# A nanobody against a PemK/MazF family toxin

The target is a PemK/MazF family toxin from a type II toxin-antitoxin system of a Gammaproteobacteria bacterium. The site is mostly strands and loops, where hydrophobic side chains lie among lysines and arginines.

Target sequence: MTSSGSRFKPWDVVVVPFPYSDQATDKVRPAVVLSSPRHMQGTGVCYLAMVTSAANPRWPGDVPVSNLRGAGLPAPSVVRPAKIMTLNDSRIVKRLGALPKADQSHVVAAVRVFLAH

Starting nanobody (VHH): QVQLVESGGGLVQAGGSLRLSCAASGNISANSAVGWYRQTPGSQRELVATILRYRGSFAGNTNYVDSVKGRFTISGDNAKNTVYLQMSSLKPEDTAVYYCNLQDMFAPEDSDDDYWGQGTQVTVSS

Predicted starting complex, target first:
């Protein structure tokens, strides 16, 4: 039982440690919270889709962030639904902002394409 | 094009204190994660503490490995582009080379966005 409610909401844009290097360290990168508050409160685990520079080569399902200021992102970025991770919510470093609602629906659509059904 | 210079290491008795500094110069991202890591011979580098610079300012978003919580404090000075690690209640197991790391949080994946200093030795005698 957690002593507090969920610290994060679905569609929050956050900064998280991301295991990137085999020898050095996790890299600190932006991501979007996908998991429901009830799931996060019950398990302590967040499901996240990575956020990355729009300058990267495109992956299937990438969703451009349509409002960078509202998302707290300093440069053109995409949400990358093909790159999902899990993380204990205590490891989220900072909330930057929130993904605009129109972008949220595109992310949901992309995730559904990637799931087995 | 970022250079990191650590300083402040040395020999100290158990229970003592040291303050490490990591001075950054060059083309430093306004959105960076700065961390202290430590390494003993024969081991991989271990995270000690991190602090975020966001939109040009240190925001006090910090994280610590459990073994140093309550004893070490990471902080930043925006005007000097410098990050500090205040180490208190030092133990012999804190003996290591301490490295500063700076990462551009919003750089493209697979880009060279990861910078390291040369390290500073901390030795804690019992």
């Amino acid at each position: 039982m957690t002593s507090s409610g969920s610290r994060f909401k679905p569609w929050d844009v956050v900064v998280v440690p991301f295991p990137y290097s085999d020898q050095a360290t996790d890299k600190v990168r932006p991501a979007v919270v996908l998991s429901s508050p009830r799931h996060m409160q019950g398990t302590g685990v967040c499901y996240l889709a990575m956020v990355t520079s729009a300058a990267n080569p495109r992956w299937p399902g990438d969703v451009p962030v349509s409002n960078l200021r509202g998302a707290g992102l300093p440069a053109p970025s995409v949400v990358r639904p093909a790159k999902i991770m899990t993380l204990n919510d205590s490891r989220i470093v900072k909330r930057l902002g929130a993904l605009p609602k129109a972008d949220q629906s595109h992310v949901v659509a992309a995730v559904r394409v990637f799931l087995a059904h | 094009q970022v250079q990191l210079v650590e300083s402040g290491g040395g020999l100290v008795q158990a229970g003592g204190s040291l303050r490490l500094s990591c001075a950054a110069s060059g083309n430093i991202s306004a959105n960076s994660a700065v961390g202290w890591y430590r390494q003993t011979p024969g081991s991989q580098r271990e995270l000690v503490a991190t602090i975020l610079r966001y939109r040009g300012s240190f925001a006090g978003n910090t994280n610590y490995v459990d073994s140093v919580k309550g004893r070490f404090t990471i902080s930043g000075d925006n005007a000097k582009n410098t990050v500090y690690l205040q180490m208190s209640s030092l133990k012999p197991e804190d003996t290591a080379v301490y490295y500063c790391n700076l990462q551009d949080m919003f750089a493209p994946e697979d880009s060279d966005d990861d910078y390291w200093g040369q390290g500073t030795q901390v030795t804690v005698s019992s």

Numbering is sequential along each chain. Every structure and reported effect is computed, not measured. Each step mutates the running best, and only improvements carry forward.

## CDR2 and the middle of CDR3

L52R/P108N is predicted to weaken binding to the target greatly. In the starting binder, CDR2 Leu52 rests against target Val15, Val93 and Lys94, and CDR3 Pro108 against target Ser53. The variant cannot be placed reliably. A charge beside two valines or a looser loop could each be responsible.

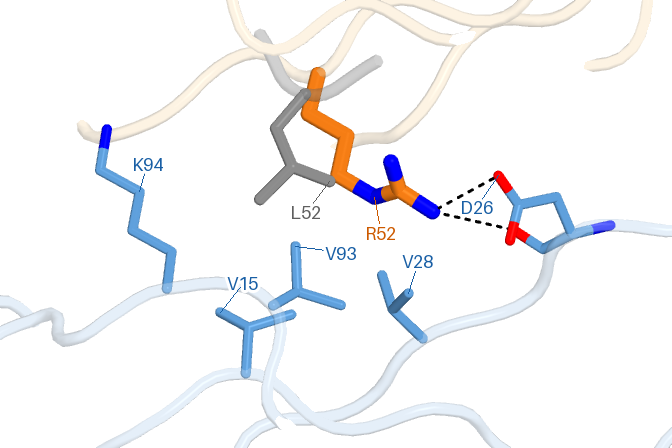
L52R near target Val15, Val93 and Lys94, with the old side chain gray, the new one orange and target residues blue. Only one of the repeated predictions is pictured each time, with dashes for its possible hydrogen bonds; the text follows the consensus of the predictions, so the two can differ.

What E109S/D110G produces is essentially unaltered predicted binding, so the starting design stays. Binder Glu109 touches target Tyr20 and forms salt bridges with target Arg80 and Lys83; serine keeps only the backbone hydrogen bond to target Asn56. Binder position 110 has no stable contact either way. Those salt bridges appear dispensable here.

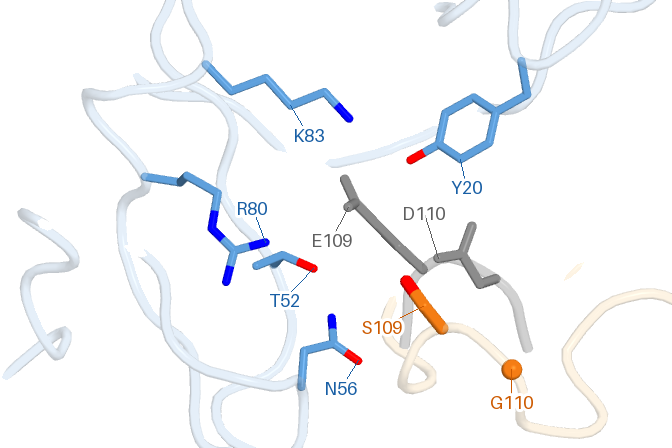
E109S/D110G with target Tyr20, Asn56, Arg80 and Lys83.

The F106W/E109D variant is expected to bind far less strongly. Binder Phe106 sits among target Pro30, Leu73, Pro74 and Leu96, a hydrophobic patch that may be too tight for tryptophan. Aspartate also shortens the acid's reach. With no dependable pose, neither explanation can be confirmed.

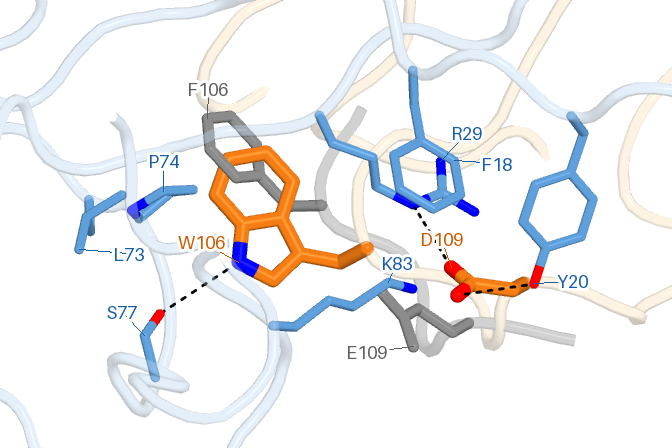
F106W/E109D with target Tyr20, Leu73, Pro74 and Lys83.

## Around target Pro74

For N31Q/F106Y, the direction of predicted binding is sharply downward. Binder Asn31, in CDR1, and Phe106 both lean on target Pro74. Glutamine adds length and tyrosine brings a hydroxyl to a nonpolar patch, so either might disturb the fit, though the variant's placement is uncertain.

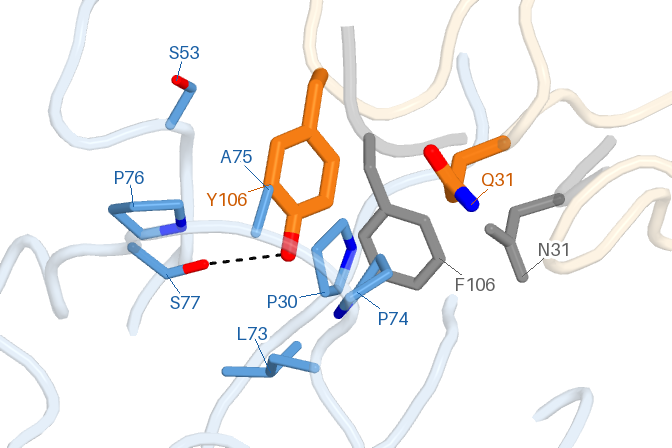
N31Q/F106Y with target Pro30, Leu73 and Pro74.

Bearing N31H/Y54F, the binder is modelled to bind much less strongly, and no trustworthy pose emerges. Binder Tyr54, in CDR2, lies against target Lys94 and Leu96 and hydrogen-bonds to the backbone of target Gly72. Phenylalanine lacks the hydroxyl for that bond, while histidine may crowd target Pro74.

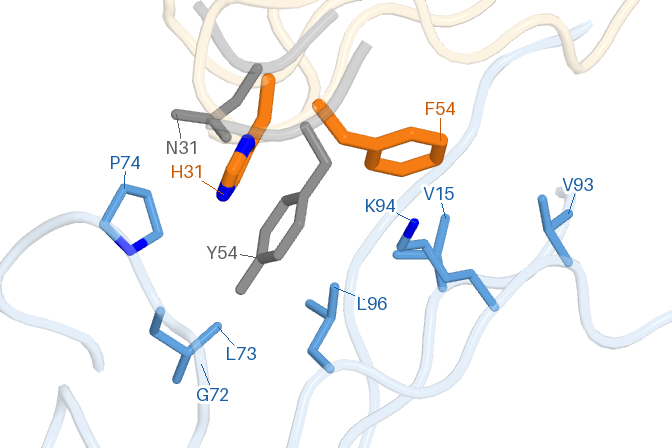
N31H/Y54F with target Gly72, Pro74, Lys94 and Leu96.

With N31S/D112E introduced, predicted affinity falls steeply, leaving the complex poorly defined. Binder Asp112, in CDR3, has no lasting target contact, so suspicion falls on losing Asn31, which may shape CDR1 as well as touch target Pro74.

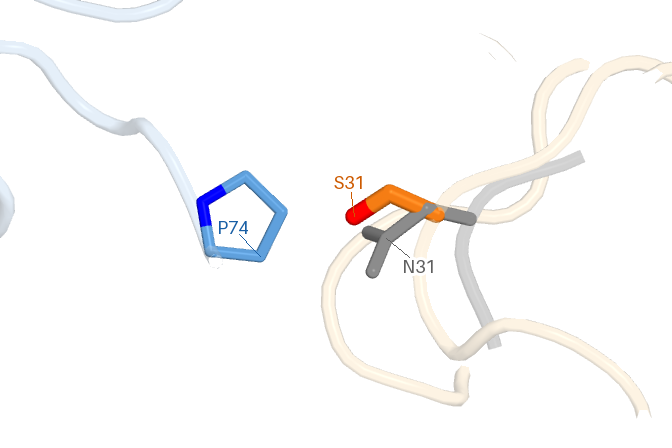
N31S beside target Pro74.

Y54D/F106H greatly weakens computed binding to the target. Both original binder rings touch target Leu96. An acid and a smaller, polar ring would plausibly cover this hydrophobic surface poorly, although there is no reliable pose to inspect.

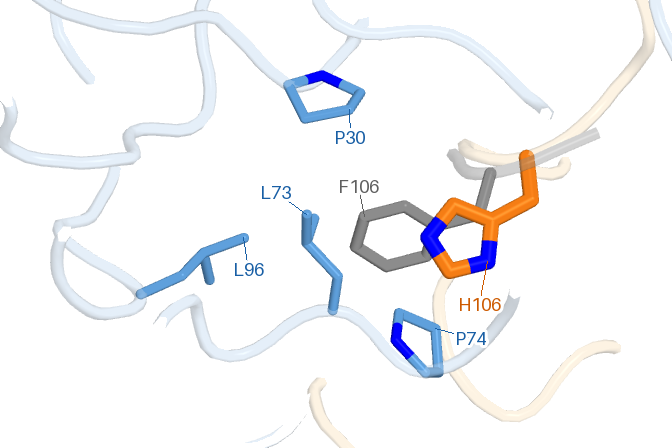
F106H laid onto the earlier design's pose, with target Pro30, Leu73, Pro74 and Leu96.

## The strands around target Val28

What Q103H/M105I produces is tighter predicted binding, and it becomes the running best. In CDR3, binder His103 keeps glutamine's contact with target Lys27 and its hydrogen bond to the Val28 backbone, but drops those to target Thr25 and Asp26. Binder Ile105 touches target Val28, where methionine also reached Val15. These thinner contacts do not explain the gain.

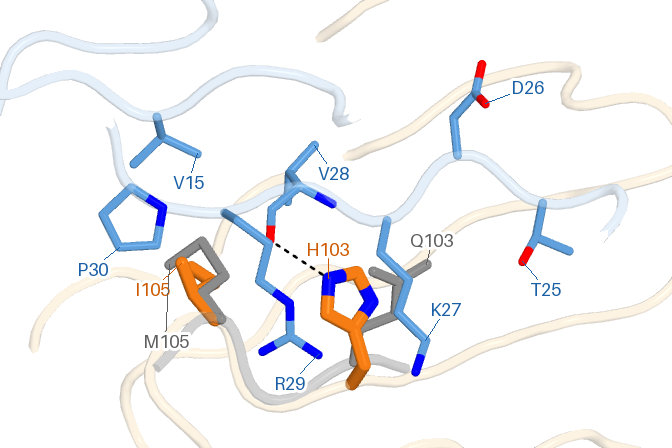
Q103H/M105I with target Val15, Thr25, Asp26, Lys27 and Val28.

The L52T/D114E variant is predicted to bind less strongly. Binder Leu52 presses on target Val93 and Lys94, whereas threonine only grazes target Val28 and Val93. In CDR3, binder Glu114 preserves aspartate's salt bridge to target Lys27, but neighbouring Asp113 loses its bridges to target Lys27 and Arg29. Reduced packing and lost charge pairing may both contribute.

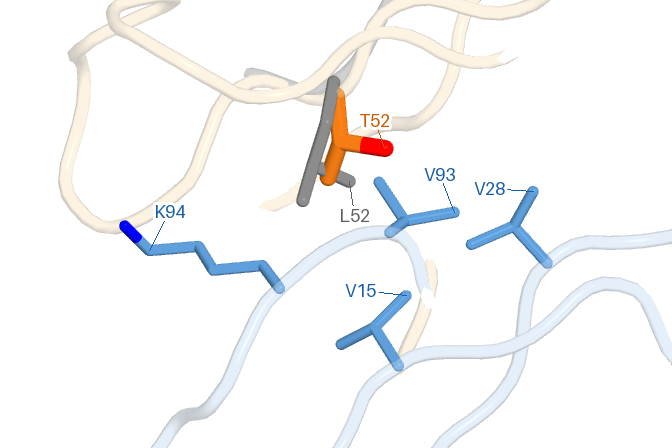
L52T with target Val15, Val28, Val93 and Lys94.

For H103Y/D104L, modelled binding moves downward, and the nanobody adopts a different pose. Binder Tyr103 meets target Val15, Val28 and Leu96, without histidine's hydrogen bond to the Val28 backbone. Binder Leu104 loses the backbone hydrogen bond that Asp104 made to target Arg29. The new hydrophobic contacts apparently fail to compensate.

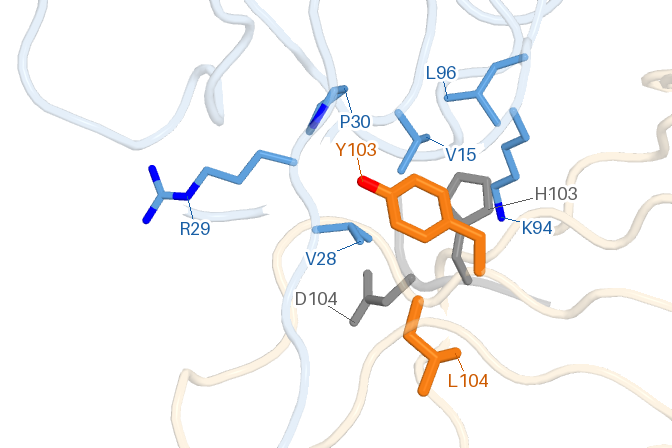
H103Y/D104L with target Val15, Val28, Arg29 and Leu96, the old binder laid onto the new pose.

Bearing I105D/P108W, the binder is expected to bind far less strongly. Aspartate puts a charge where binder Ile105 meets target Val28, and bulky tryptophan replaces a proline now resting on target Asn56. Either could unseat CDR3, but the variant has no convincing placement.

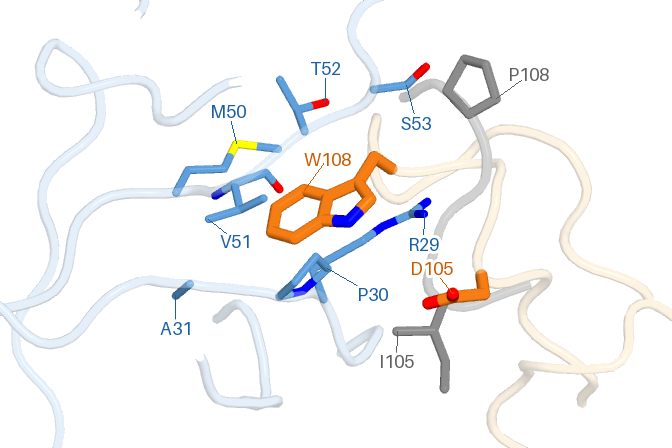
I105D/P108W laid onto the earlier design's pose, with target Arg29, Pro30, Met50 and Ser53.

## CDR2 and the neighbouring framework

With R53L/D112R introduced, computed affinity rises, giving a new running best. Neither binder position, 53 in CDR2 or 112 in CDR3, holds a steady target contact before or after. Elsewhere, binder Ala33 and Thr50 gain contact with target Val28, and framework Asn63 bonds to the backbone of target Ser90. Polar links from binder Tyr54, Asp104 and Asp113 to target Gly72, Arg29 and Lys27, respectively, disappear. The benefit seems indirect, perhaps through loop shape.

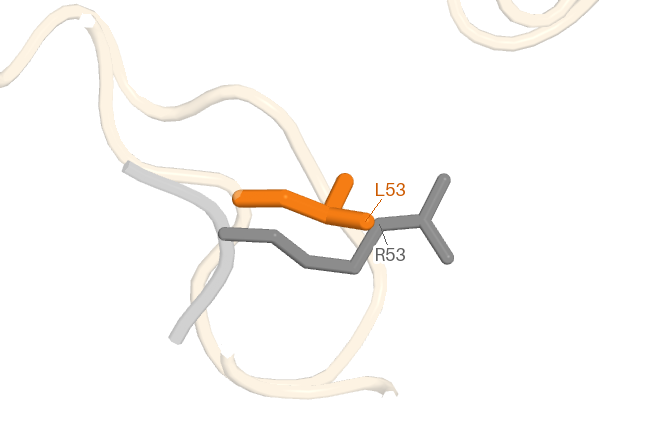
R53L, with no target residue close enough to draw.

Y54F/I105M strengthens predicted binding to the target and is carried forward. Binder Phe54 keeps tyrosine's contacts with target Lys94 and Leu96; with the bond to target Gly72 already gone, the hydroxyl may be unnecessary. The restored binder Met105 reaches target Val15 instead of Val28, and framework Leu47 gains contact with target Pro17. Neither mutation can be credited alone, but the result suggests that the N31H/Y54F loss came from histidine or from the earlier background.

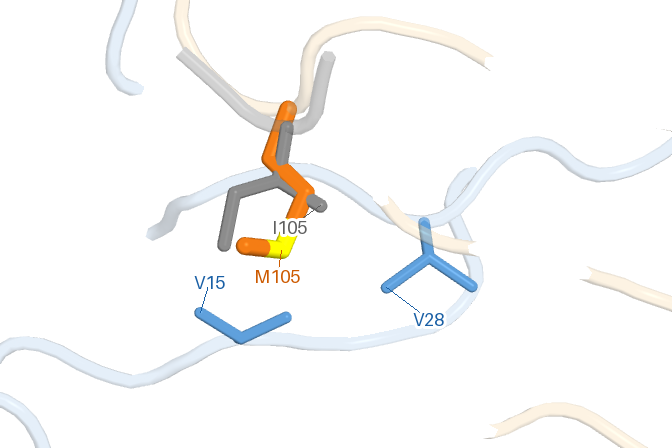
I105M with target Val15 and Val28.

## CDR3 near target Arg29

What F106S/E109I produces is much weaker modelled binding, with no credible pose. Serine is probably too small and polar for the patch under binder Phe106. Isoleucine also removes the charge of binder Glu109, which now lies against target Tyr20, Arg29 and Met50 and pairs with target Lys83.

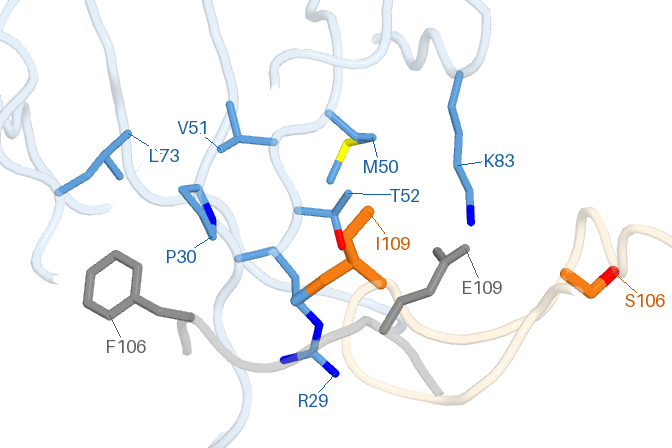
F106S/E109I with target Arg29, Pro30, Met50, Leu73 and Lys83.

The P108I/E109D variant is predicted to bind much less strongly. Binder Pro108 contacts target Ser53 and restricts the loop's backbone. Releasing that restraint while shortening the acid facing target Lys83 may misalign CDR3, though the variant's geometry is uncertain.

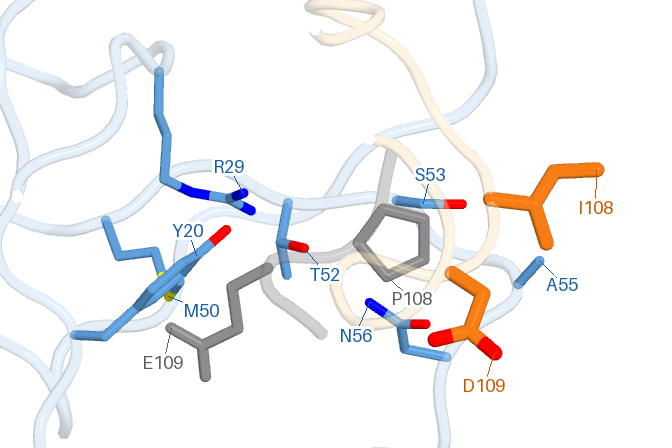
P108I/E109D laid onto the earlier design's pose, with target Tyr20, Arg29, Met50 and Ser53.

For N31R/A107R, the direction of computed binding is steeply downward. Binder Arg31 only brushes target Pro74, as asparagine does in the running best. Binder Arg107 loses alanine's backbone hydrogen bond to target Arg29, possibly through bulk or charge repulsion. Binder Ala33, Leu47 and Trp116 also lose touch with target Val28, Pro17 and Thr25, respectively.

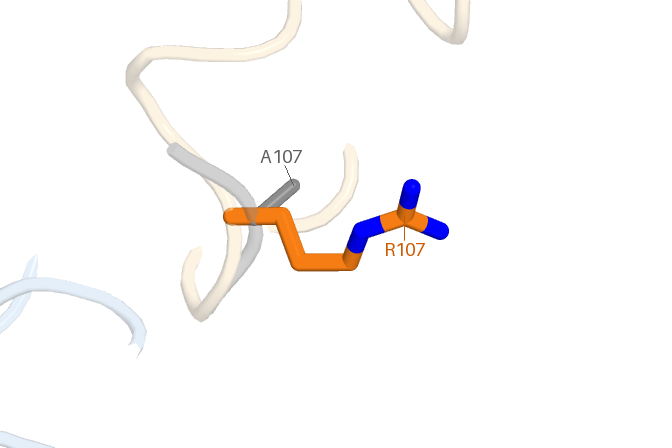
A107R, with no target residue close enough to draw.

## The whole interface

The overall best design carries R53L/Y54F/Q103H/D112R, with position 105 back at methionine. It is predicted to bind far more strongly than the start, through a confidently modelled interface.

Final sequence: QVQLVESGGGLVQAGGSLRLSCAASGNISANSAVGWYRQTPGSQRELVATILLFRGSFAGNTNYVDSVKGRFTISGDNAKNTVYLQMSSLKPEDTAVYYCNLHDMFAPEDSRDDYWGQGTQVTVSS

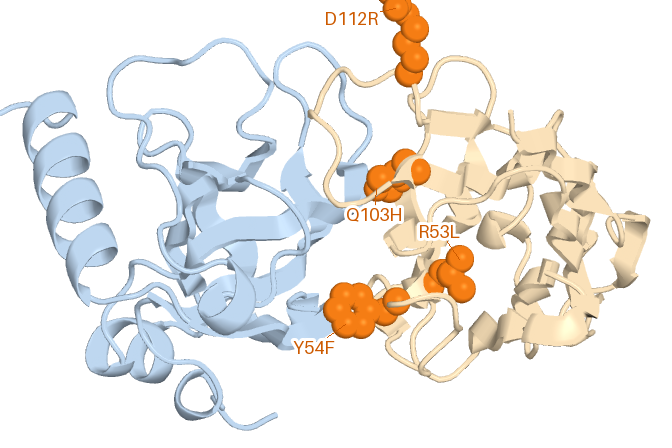
The final complex, with the target pale blue, the binder pale orange and side chains that differ from the start as orange spheres.

The predictions favor a binder that covers the target's hydrophobic surfaces with nonpolar side chains: Phe106 on target Pro30, Leu73, Pro74 and Leu96; Leu52 on target Val15, Val93 and Lys94; Phe54 on target Lys94 and Leu96; and Met105 on target Val15. Alongside these, they favor binder His103 and a small Ala107, which hydrogen-bond to target Val28 and Arg29, respectively. Binder Glu109 and Asp114 complement target Lys83 and Lys27, although the charge at 109 seems optional. Leu53 and Arg112 are favored as a pair despite making no steady contact.

Because mutations come in pairs, these individual preferences remain inferences. Every variant replacing binder Asn31, Phe106 or Pro108 fares far worse, so the predictions favor keeping all three. They also argue against charged or small polar residues at the hydrophobic contacts, and against extra bulk at binder positions 103, 104 and 107.